Q: The target is a YfgM family protein from Thermithiobacillus: MNANLTHGEQMQQAKSFFSRFGRPILAAVLVAALAGAGYWGYKSYRTQQNEKASTLFSQMTQQYEQKNAKSARANAEKLSKDYDGTTYAMLAQLYLARMDVDAGNIAQAAARLAKLKQADLPTGFDRFAALTLARIHLGQGKAADALKDLQSLNPGEFAAEYEELRGDAYLALKRPADARKAYQAALAKLDQNDPYRAIVQLKLDDLGEAA

The starting design is a 63-residue minibinder: MDEPTREEFIAALEALVGPPKGKESAQGAVRKLYRQILDAYPDDDDDDDEEELEAFLERVRRA

This is the structural model for those sequences.
């Protein structure tokens, strides 16, 4: 006598097995579908936003090159406001800083550059912004602020330029011994074949006070 | 992938460099930033990069 399950018992075991494993499988498929739909929706939104920002940026740069500062500024401000978080919005801030300098609004340009030191740009743009900010502060007679601008970031490949500008700031503060040390540090960081060694050496020679 | 082109970064650098006050002290930094843009956003024409950099520096110097 073989103890076989009845047809109803085989159907009941199949239904129980399906309900035990089918529900987790359906839940997993649903979660994956929702995650996929969410990813596609996010990606589509990001792509559309960047395309709009790219188009507006092209218009802004054309207007800037045509010397239409009023329209270029309006579009750059729209980029910064409406497309915040895109790299285009960050580049628009660089154009705004330039246009502020051109219009004589030096303090406003400095404020924009100070915010860009932490931007999501290629690593070098943040350090270059710090150099530019320091040059602006030196031009305003704010040499102590220029020294502060150069302290906030590791200079990376800009180490020689940082030290040269520190030398310029020390000289403006009437601290020639510190300026000499900074210019010497700049020379030590320049490759022997760098054509700009002569510029730094000339500044060092102009101090006239050999150690 | 949704980033500015190499040319758009270079245009932003050119705008930022601006008129000539302090221009000579910035030349080394401009060269270094230009090269960092090229390294971060390579294209197929790497052989032209140094000629393009020198043309850029000449344009900035004369501006």
């Amino acid at each position: 006598m073989n103890a076989n399950l009845t047809h109803g018992e085989q159907m009941q075991q199949a239904k129980s097995f399906f309900s035990r494993f089918g529900r987790p499988i359906l839940a997993a498929v649903l979660v994956a579908a929702l995650a996929g739909a969410g990813y596609w929706g996010y990606k589509s939104y990001r792509t559309q936003q960047n395309e709009k920002a790219s188009t507006l940026f092209s218009q802004m740069t054309q207007q800037y090159e045509q010397k239409n500062a009023k329209s270029a500024r309006a579009n750059a401000e729209k980029l910064s406001k409406d497309y915040d978080g895109t790299t285009y919005a960050m580049l628009a801030q660089l154009y705004l800083a330039r246009m502020d300098v051109d219009a004589g609004n030096i303090a406003q340009a400095a404020a924009r550059l100070a915010k860009l030191k932490q931007a999501d740009l290629p690593t070098g743009f943040d350090r270059f912004a710090a150099l530019t900010l320091a040059r602006i502060h030196l031009g305003q007679g704010k040499a102590a602020d220029a020294l502060k601008d150069l302290q906030s970031l590791n200079p990376g490949e800009f180490a020689a330029e940082y030290e040269e500008l520190r030398g310029d700031a020390y000289l403006a503060l009437k601290r020639p011994a510190d300026a000499r040390k900074a210019y010497q540090a700049a020379l030590a960081k320049l490759d022997q074949n760098d054509p700009y060694r002569a510029i730094v050496q000339l500044k060092l020679d102009d101090l006239g006070e050999a150690a | 992938m949704d980033e500015p082109t190499r040319e758009e970064f270079i245009a932003a650098l050119e705008a930022l460099v601006g008129p000539p006050k302090g221009k000579e002290s910035a030349q080394g930094a401009v060269r270094k930033l230009y090269r960092q843009i090229l390294d971060a956003y390579p294209d197929d024409d790497d052989d032209d990069d140094e000629e393009e950099l020198e043309a850029f520096l000449e344009r900035v110097r004369r501006a």

Where does it sit?

A: Its first two helices cover a hydrophobic patch formed by target Leu91, Leu94, Phe125, Phe128 and Phe158. At the edge, binder Lys32 makes a salt bridge with target Glu161. All structures and binding outcomes here are computed, not measured.

Q: Binder Phe9, in the first helix, rests against target Thr87, Leu91, Pro122 and Phe125. How does Phe9→Asp stack up against the start?

A: It is predicted to fall far behind and is dropped. No reliable pose emerges, probably because a short, charged side chain cannot replace a ring in a hydrophobic pocket.

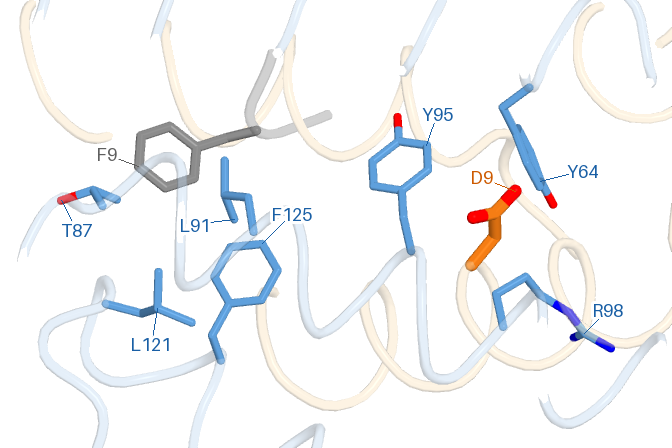
Phe9→Asp overlaid on the earlier pose near target Thr87, Leu91 and Phe125, with the old side chain gray, the new one orange and target residues blue. Each close-up shows one of several predicted models, with close polar atoms joined by dashes; the text counts only contacts that most of the models share.

Q: In the second helix, binder Gln36 touches target Phe158 and hydrogen-bonds to the Gly124 backbone. Should I expect Gln36→Arg to change binding?

A: Predicted binding is about the same, so Gln36 stays. Arginine contacts target Thr123 and forms a salt bridge with Glu157, which may just offset the lost contacts.

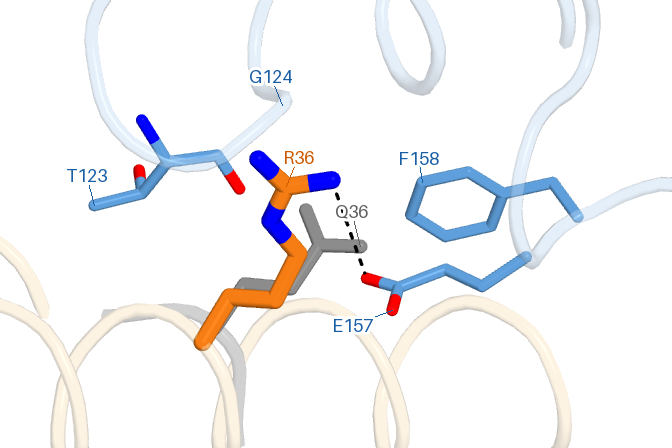
Gln36→Arg beside target Thr123, Gly124, Glu157 and Phe158.

Q: Binder Asp2, in the opening loop, touches target Asn50. Would Asp2→Pro bind better or worse?

A: Neither, by prediction, and it is not kept. Proline reaches target Asn50 and Glu51, but these peripheral contacts seem to matter little.

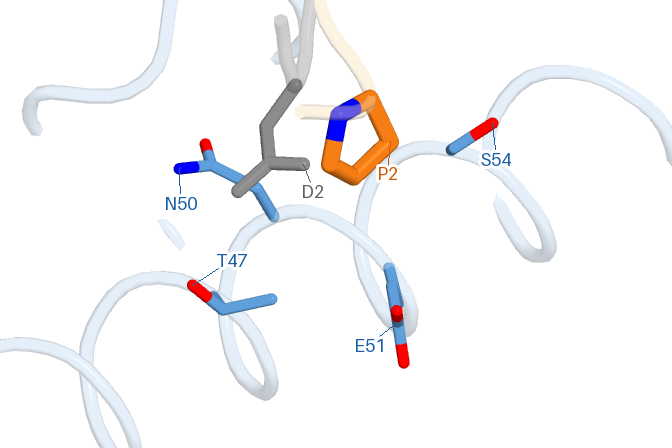
Asp2→Pro near target Asn50 and Glu51, with the old binder overlaid on the new pose.

Q: Binder Pro19, late in the first helix, only grazes target Arg98. Would binding suffer with Pro19→Val?

A: No, predicted binding improves greatly, making this the best design so far. Valine nestles against target Arg98, Val101 and Thr132. The backbones of binder Glu3 and Ala15 gain hydrogen bonds to target Tyr88 and Arg98, respectively, though binder Glu8 loses its hold on that tyrosine. Valine probably fills space that proline left open, and its backbone NH may help the helix settle.

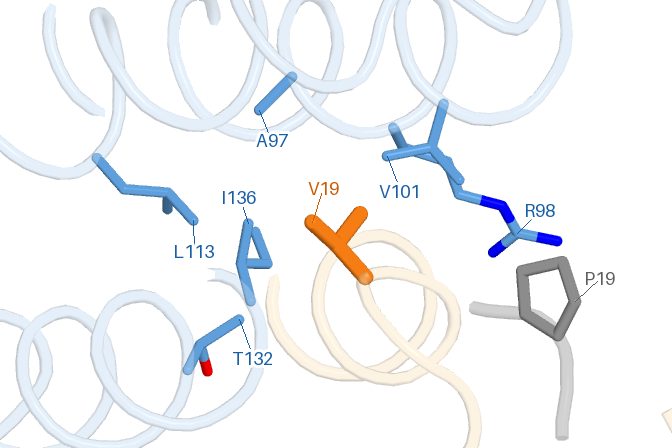
Pro19→Val near target Arg98, Val101 and Thr132, with the old binder overlaid on the new pose.

Q: Binder Ala29, in the second helix, sits against target Phe128, Phe158 and Glu161. How does Ala29→Val compare with the best design so far?

A: It ranks behind in the predictions, so alanine stays. Valine keeps those neighbors and adds target Leu131, but its branched side chain may crowd a snug site and is less suited to a helix.

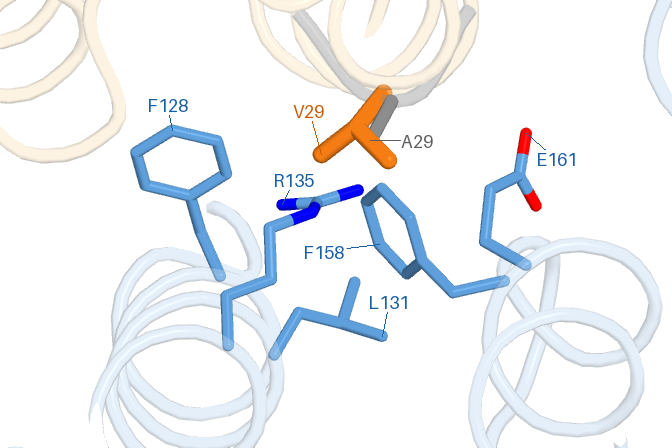
Ala29→Val among target Phe128, Leu131, Phe158 and Glu161.

Q: Binder Asp2 now just brushes target Thr47, Asn50 and Tyr88. Would Asp2→Asn leave binding intact?

A: Yes, predicted binding is about level, and the mutation is set aside. Asparagine makes the same faint contacts, suggesting that the charge contributes little.

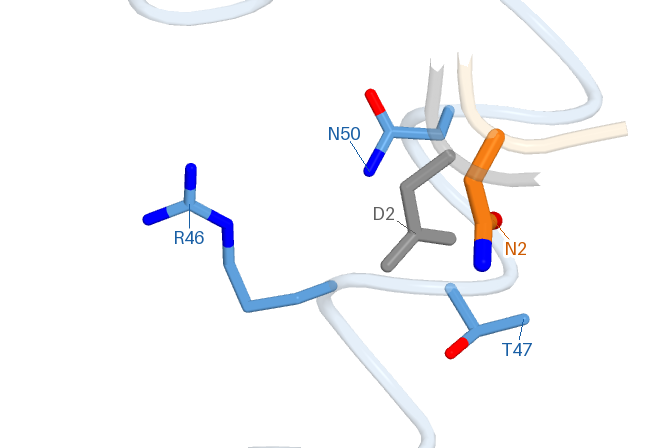
Asp2→Asn near target Arg46, Thr47 and Asn50.

Q: Asp2→Gly removes that lightly engaged side chain altogether. Is that variant better or worse?

A: It is computed to be about the same, so Asp2 remains. Glycine skims target Asn50 and Tyr88, and binder Glu8 regains its hydrogen bond to the latter. The side chain at position 2 appears dispensable.

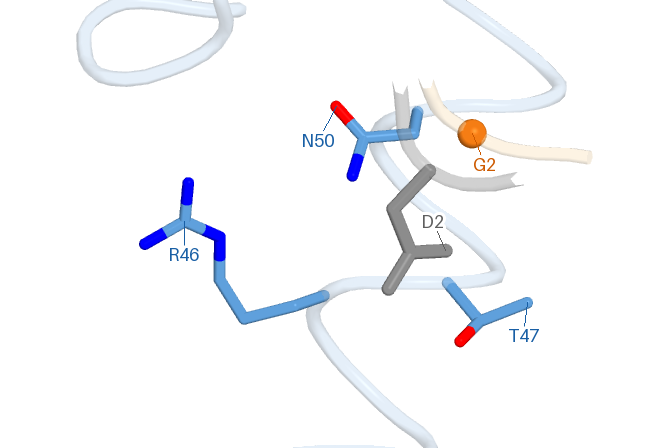
Asp2→Gly near target Arg46, Thr47 and Asn50.

Q: Would binding suffer if Ala29→Met put a flexible side chain where alanine meets target Phe128, Phe158 and Glu161?

A: Yes, predicted binding drops, and alanine is retained. Methionine also reaches target Leu131, while binder Lys32 and Gln36 lose packing against target Glu161 and Phe158, respectively. Since methionine suits helices well, bulk is the likelier problem shared with valine.

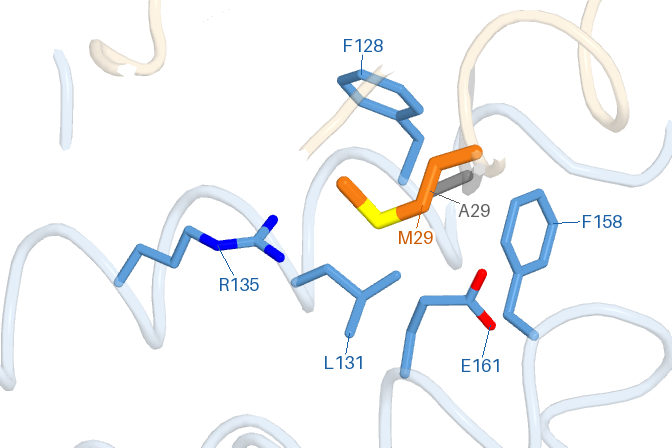
Ala29→Met among target Phe128, Leu131, Phe158 and Glu161.

Q: In the second helix, binder Ser25 lightly touches target Arg135, Glu164, Tyr196 and Ile199, while binder Leu33 lies on target Gly124, Phe125, Phe128 and Phe158. How does Ser25→Tyr + Leu33→Phe stack up?

A: Roughly level in the predictions, so neither is adopted. Tyrosine contacts target Phe128, Leu131 and Arg135 and hydrogen-bonds to Thr132, and phenylalanine adds target Thr123. However, binder Leu13, Leu16 and Ile37 all lose contact with target Phe125. Gains and losses may cancel, though the two mutations cannot be judged separately.

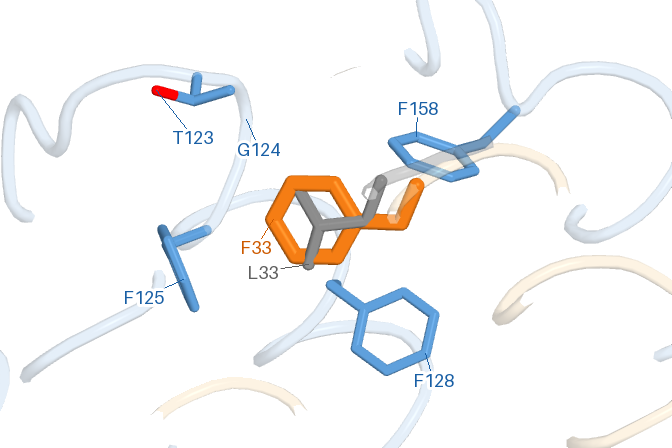
Leu33→Phe against target Thr123, Phe125, Phe128 and Phe158.

Q: In the opening loop, binder Glu3 makes a backbone hydrogen bond to target Tyr88, and binder Pro4 rests on target Thr87, Tyr88 and Leu91. Should Glu3→Arg + Pro4→Leu change binding?

A: Yes, for the worse by prediction, and the pair is discarded. Leucine keeps proline's partners, but arginine loses the hydrogen bond. Although binder Asp2 picks up target Thr87, binder Phe9 loses target Thr87 and Leu91. A rearranged loop may unsettle that ring, and either mutation could be responsible.

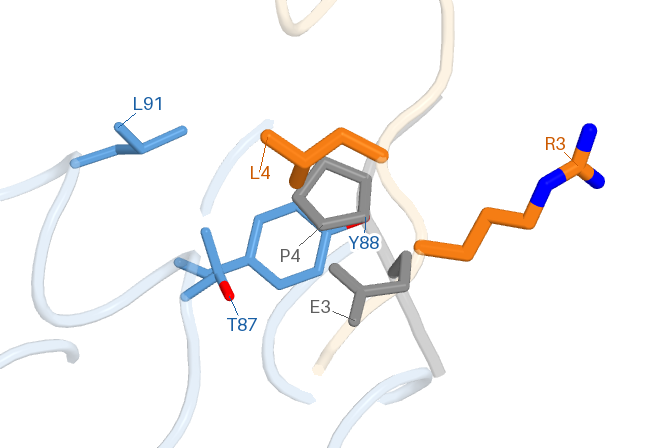
Glu3→Arg + Pro4→Leu beside target Thr87, Tyr88 and Leu91.

Q: Binder Glu8, in the first helix, contacts target Phe57, and binder Gly28, in the second, scarcely reaches target Glu161. Does Glu8→Gln + Gly28→Pro bind better or worse?

A: Better, the predictions say, and both join Val19 in the best design so far. Glutamine still touches target Phe57, while proline gains target Tyr196. Proline against an aromatic ring is a plausible benefit, as is a stiffer backbone, but removing the charge at position 8 could also contribute.

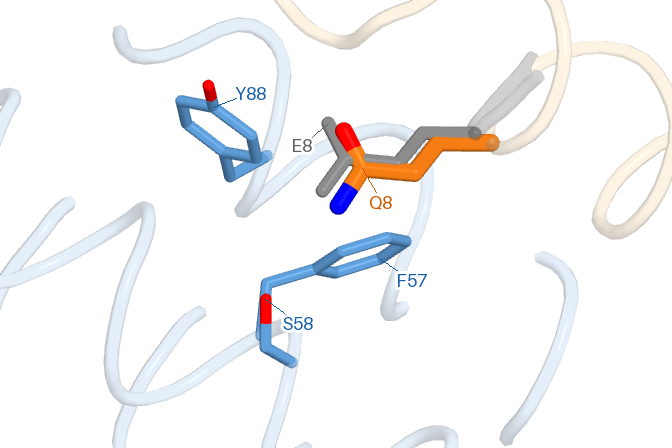
Glu8→Gln near target Phe57, Ser58 and Tyr88.

Q: Binder Leu16, in the first helix, is tucked against target Leu94, Phe125 and Phe128. Would Leu16→Tyr hurt binding?

A: Yes, modelled binding weakens, so leucine stays. Tyrosine reaches target Leu113 and Thr132 but gives up Phe125. Binder Phe9 and Leu13 also lose target Pro122 and Phe125, respectively. The larger, more polar side chain probably disturbs the surrounding hydrophobic fit.

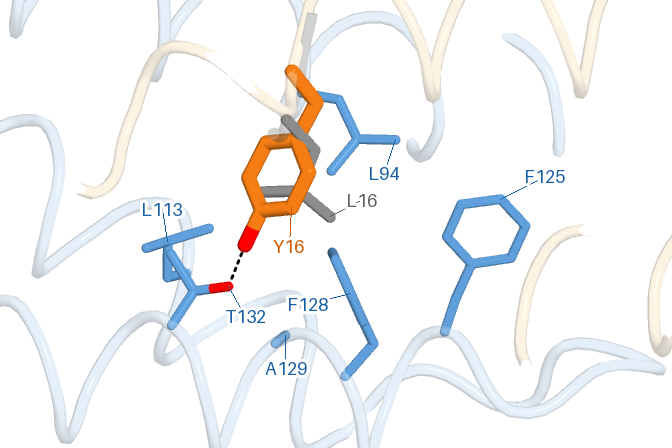
Leu16→Tyr among target Leu94, Leu113, Phe125, Phe128 and Thr132.

Q: Binder Pro20, at the end of the first helix, contacts target Thr132 and Arg135. Where does Pro20→Ser rank against the best design so far?

A: It is predicted to come out ahead and is carried forward. Serine keeps only target Arg135, so the contacts do not explain the gain. Removing proline may let the helix end relax.

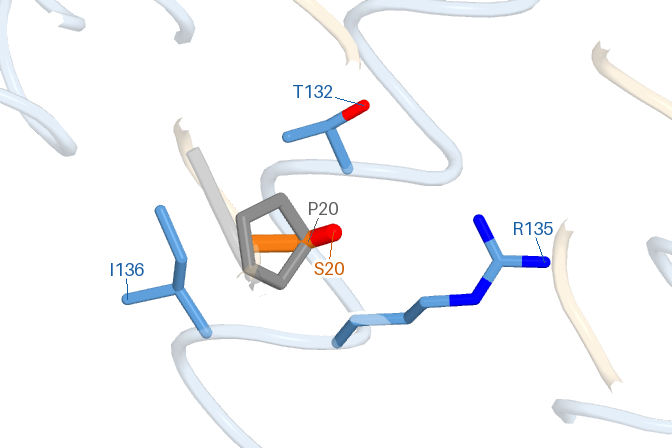
Pro20→Ser beside target Thr132, Arg135 and Ile136.

Q: Binder Gln36 now hydrogen-bonds to target Glu157 and the Gly124 backbone, while binder Asp47, in a loop, has no lasting target contact. Would Gln36→Arg + Asp47→Arg alter binding?

A: Binding is expected to stay about level, and neither is kept. Arg36 again trades hydrogen bonding for a salt bridge with target Glu157 and contact with Thr123, apparently an even exchange. Binder Arg47 finds no steady partner.

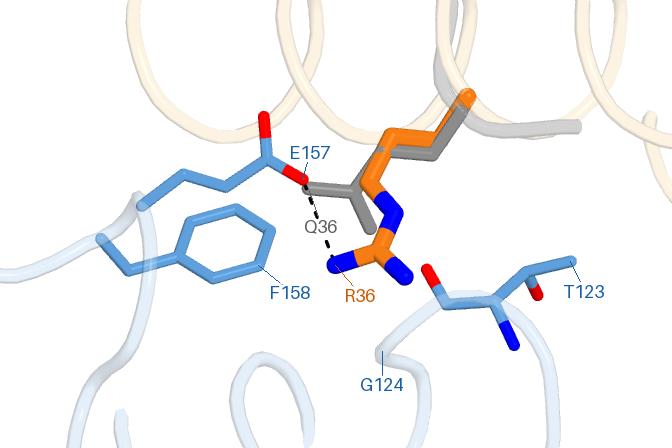
Gln36→Arg near target Thr123, Gly124, Glu157 and Phe158.

Q: In the best design so far, binder Asp2 grazes target Asn50, Glu51 and Tyr88. Is Asp2→Pro better or worse in this setting?

A: Neither, as modelled, so it is left out. Proline leans on target Asn50, and the backbone of binder Ser25 gains a hydrogen bond to target Arg135. Such polar contacts may offer little over contact with water.

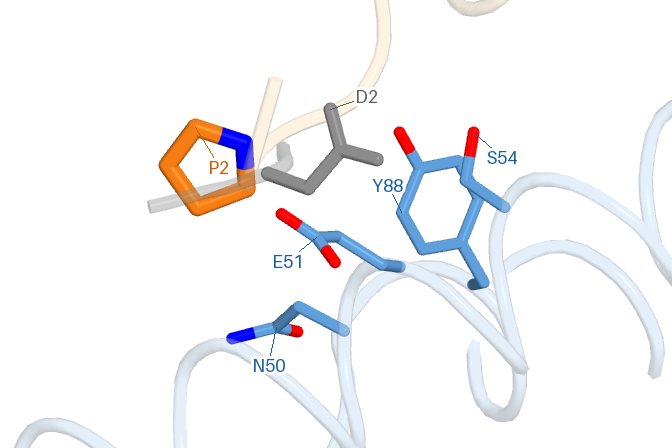
Asp2→Pro near target Asn50, Glu51, Ser54 and Tyr88.

Q: Asp2→Pro + Ala63→Leu changes that same loosely held aspartate and the binder's C-terminal alanine, which has no stable target contact. Would binding suffer?

A: No, it is predicted to hold steady, and the pair is not adopted. Proline touches target Glu51 and Ser54 and makes a backbone hydrogen bond to Tyr88, while leucine only skims target Arg98. Binder Leu13 loses target Phe128, and binder Glu14 loses its backbone hydrogen bond to target Arg98, perhaps offsetting any gain.

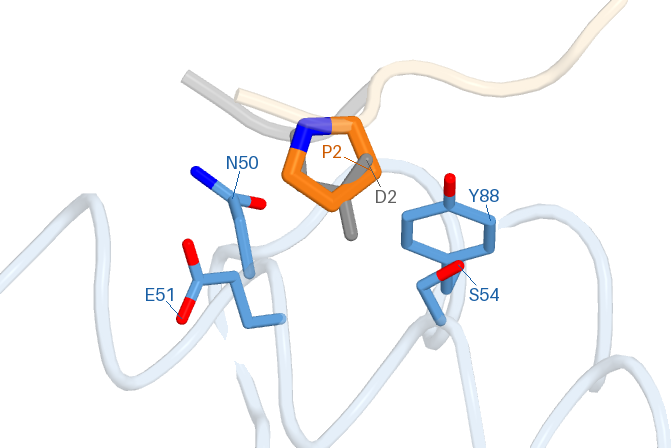
Asp2→Pro beside target Asn50, Glu51, Ser54 and Tyr88.

Q: Binder Ser25 sits just within reach of target Arg135 and Glu164. How does Ser25→Glu compare?

A: Roughly level by prediction, so serine stays. Glutamate hydrogen-bonds to target Arg135 through its backbone, and binder Ala29 loses contact with target Glu161. No salt bridge appears, so the added charge seems to go unused.

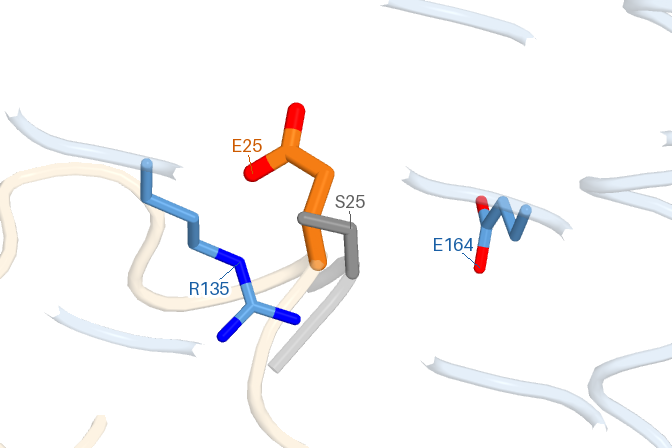
Ser25→Glu near target Arg135 and Glu164.

Q: Which design is best overall?

A: The one carrying Glu8→Gln + Pro19→Val + Pro20→Ser + Gly28→Pro. It has a confidently modelled interface and is predicted to bind far better than the start.

Its sequence is: MDEPTREQFIAALEALVGVSKGKESAQPAVRKLYRQILDAYPDDDDDDDEEELEAFLERVRRA

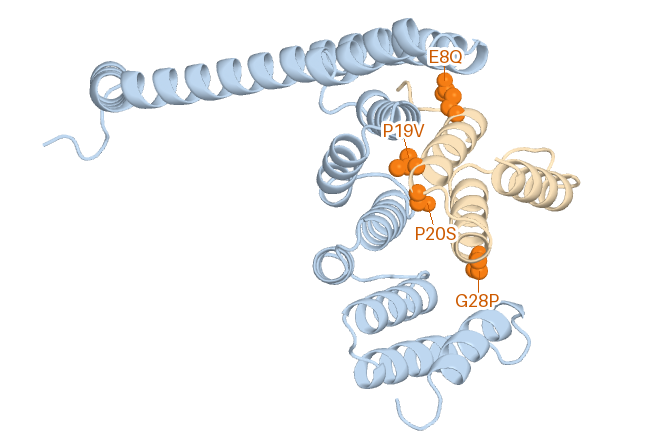
The whole final complex, with the target pale blue, the binder pale orange and side chains that differ from the start as orange spheres.

Q: What does this target want from a binder?

A: The predictions favor a closely fitted hydrophobic face. Binder Phe9, Leu13, Leu16, Val17, Ala29, Val30, Leu33 and Ile37 cover the patch around target Leu91, Leu94, Phe125, Phe128 and Phe158. At the rim, binder Lys32 and Gln36 supply polar partners for target Glu161 and Glu157.

They also favor valine over proline at binder position 19, where a compact hydrophobic side chain meets target Ala97, Arg98, Val101 and Thr132. Serine is preferred to proline at 20, and Gln8 with Pro28 is favored as a pair.

They argue against aspartate in place of the ring at binder position 9, tyrosine in place of leucine at 16, extra bulk at 29, and Glu3→Arg + Pro4→Leu in the opening loop. The variants at positions 2, 25 and 36 make little predicted difference. Larger side chains often reach more of this target, but the predictions favor new contacts that leave the existing hydrophobic packing in place.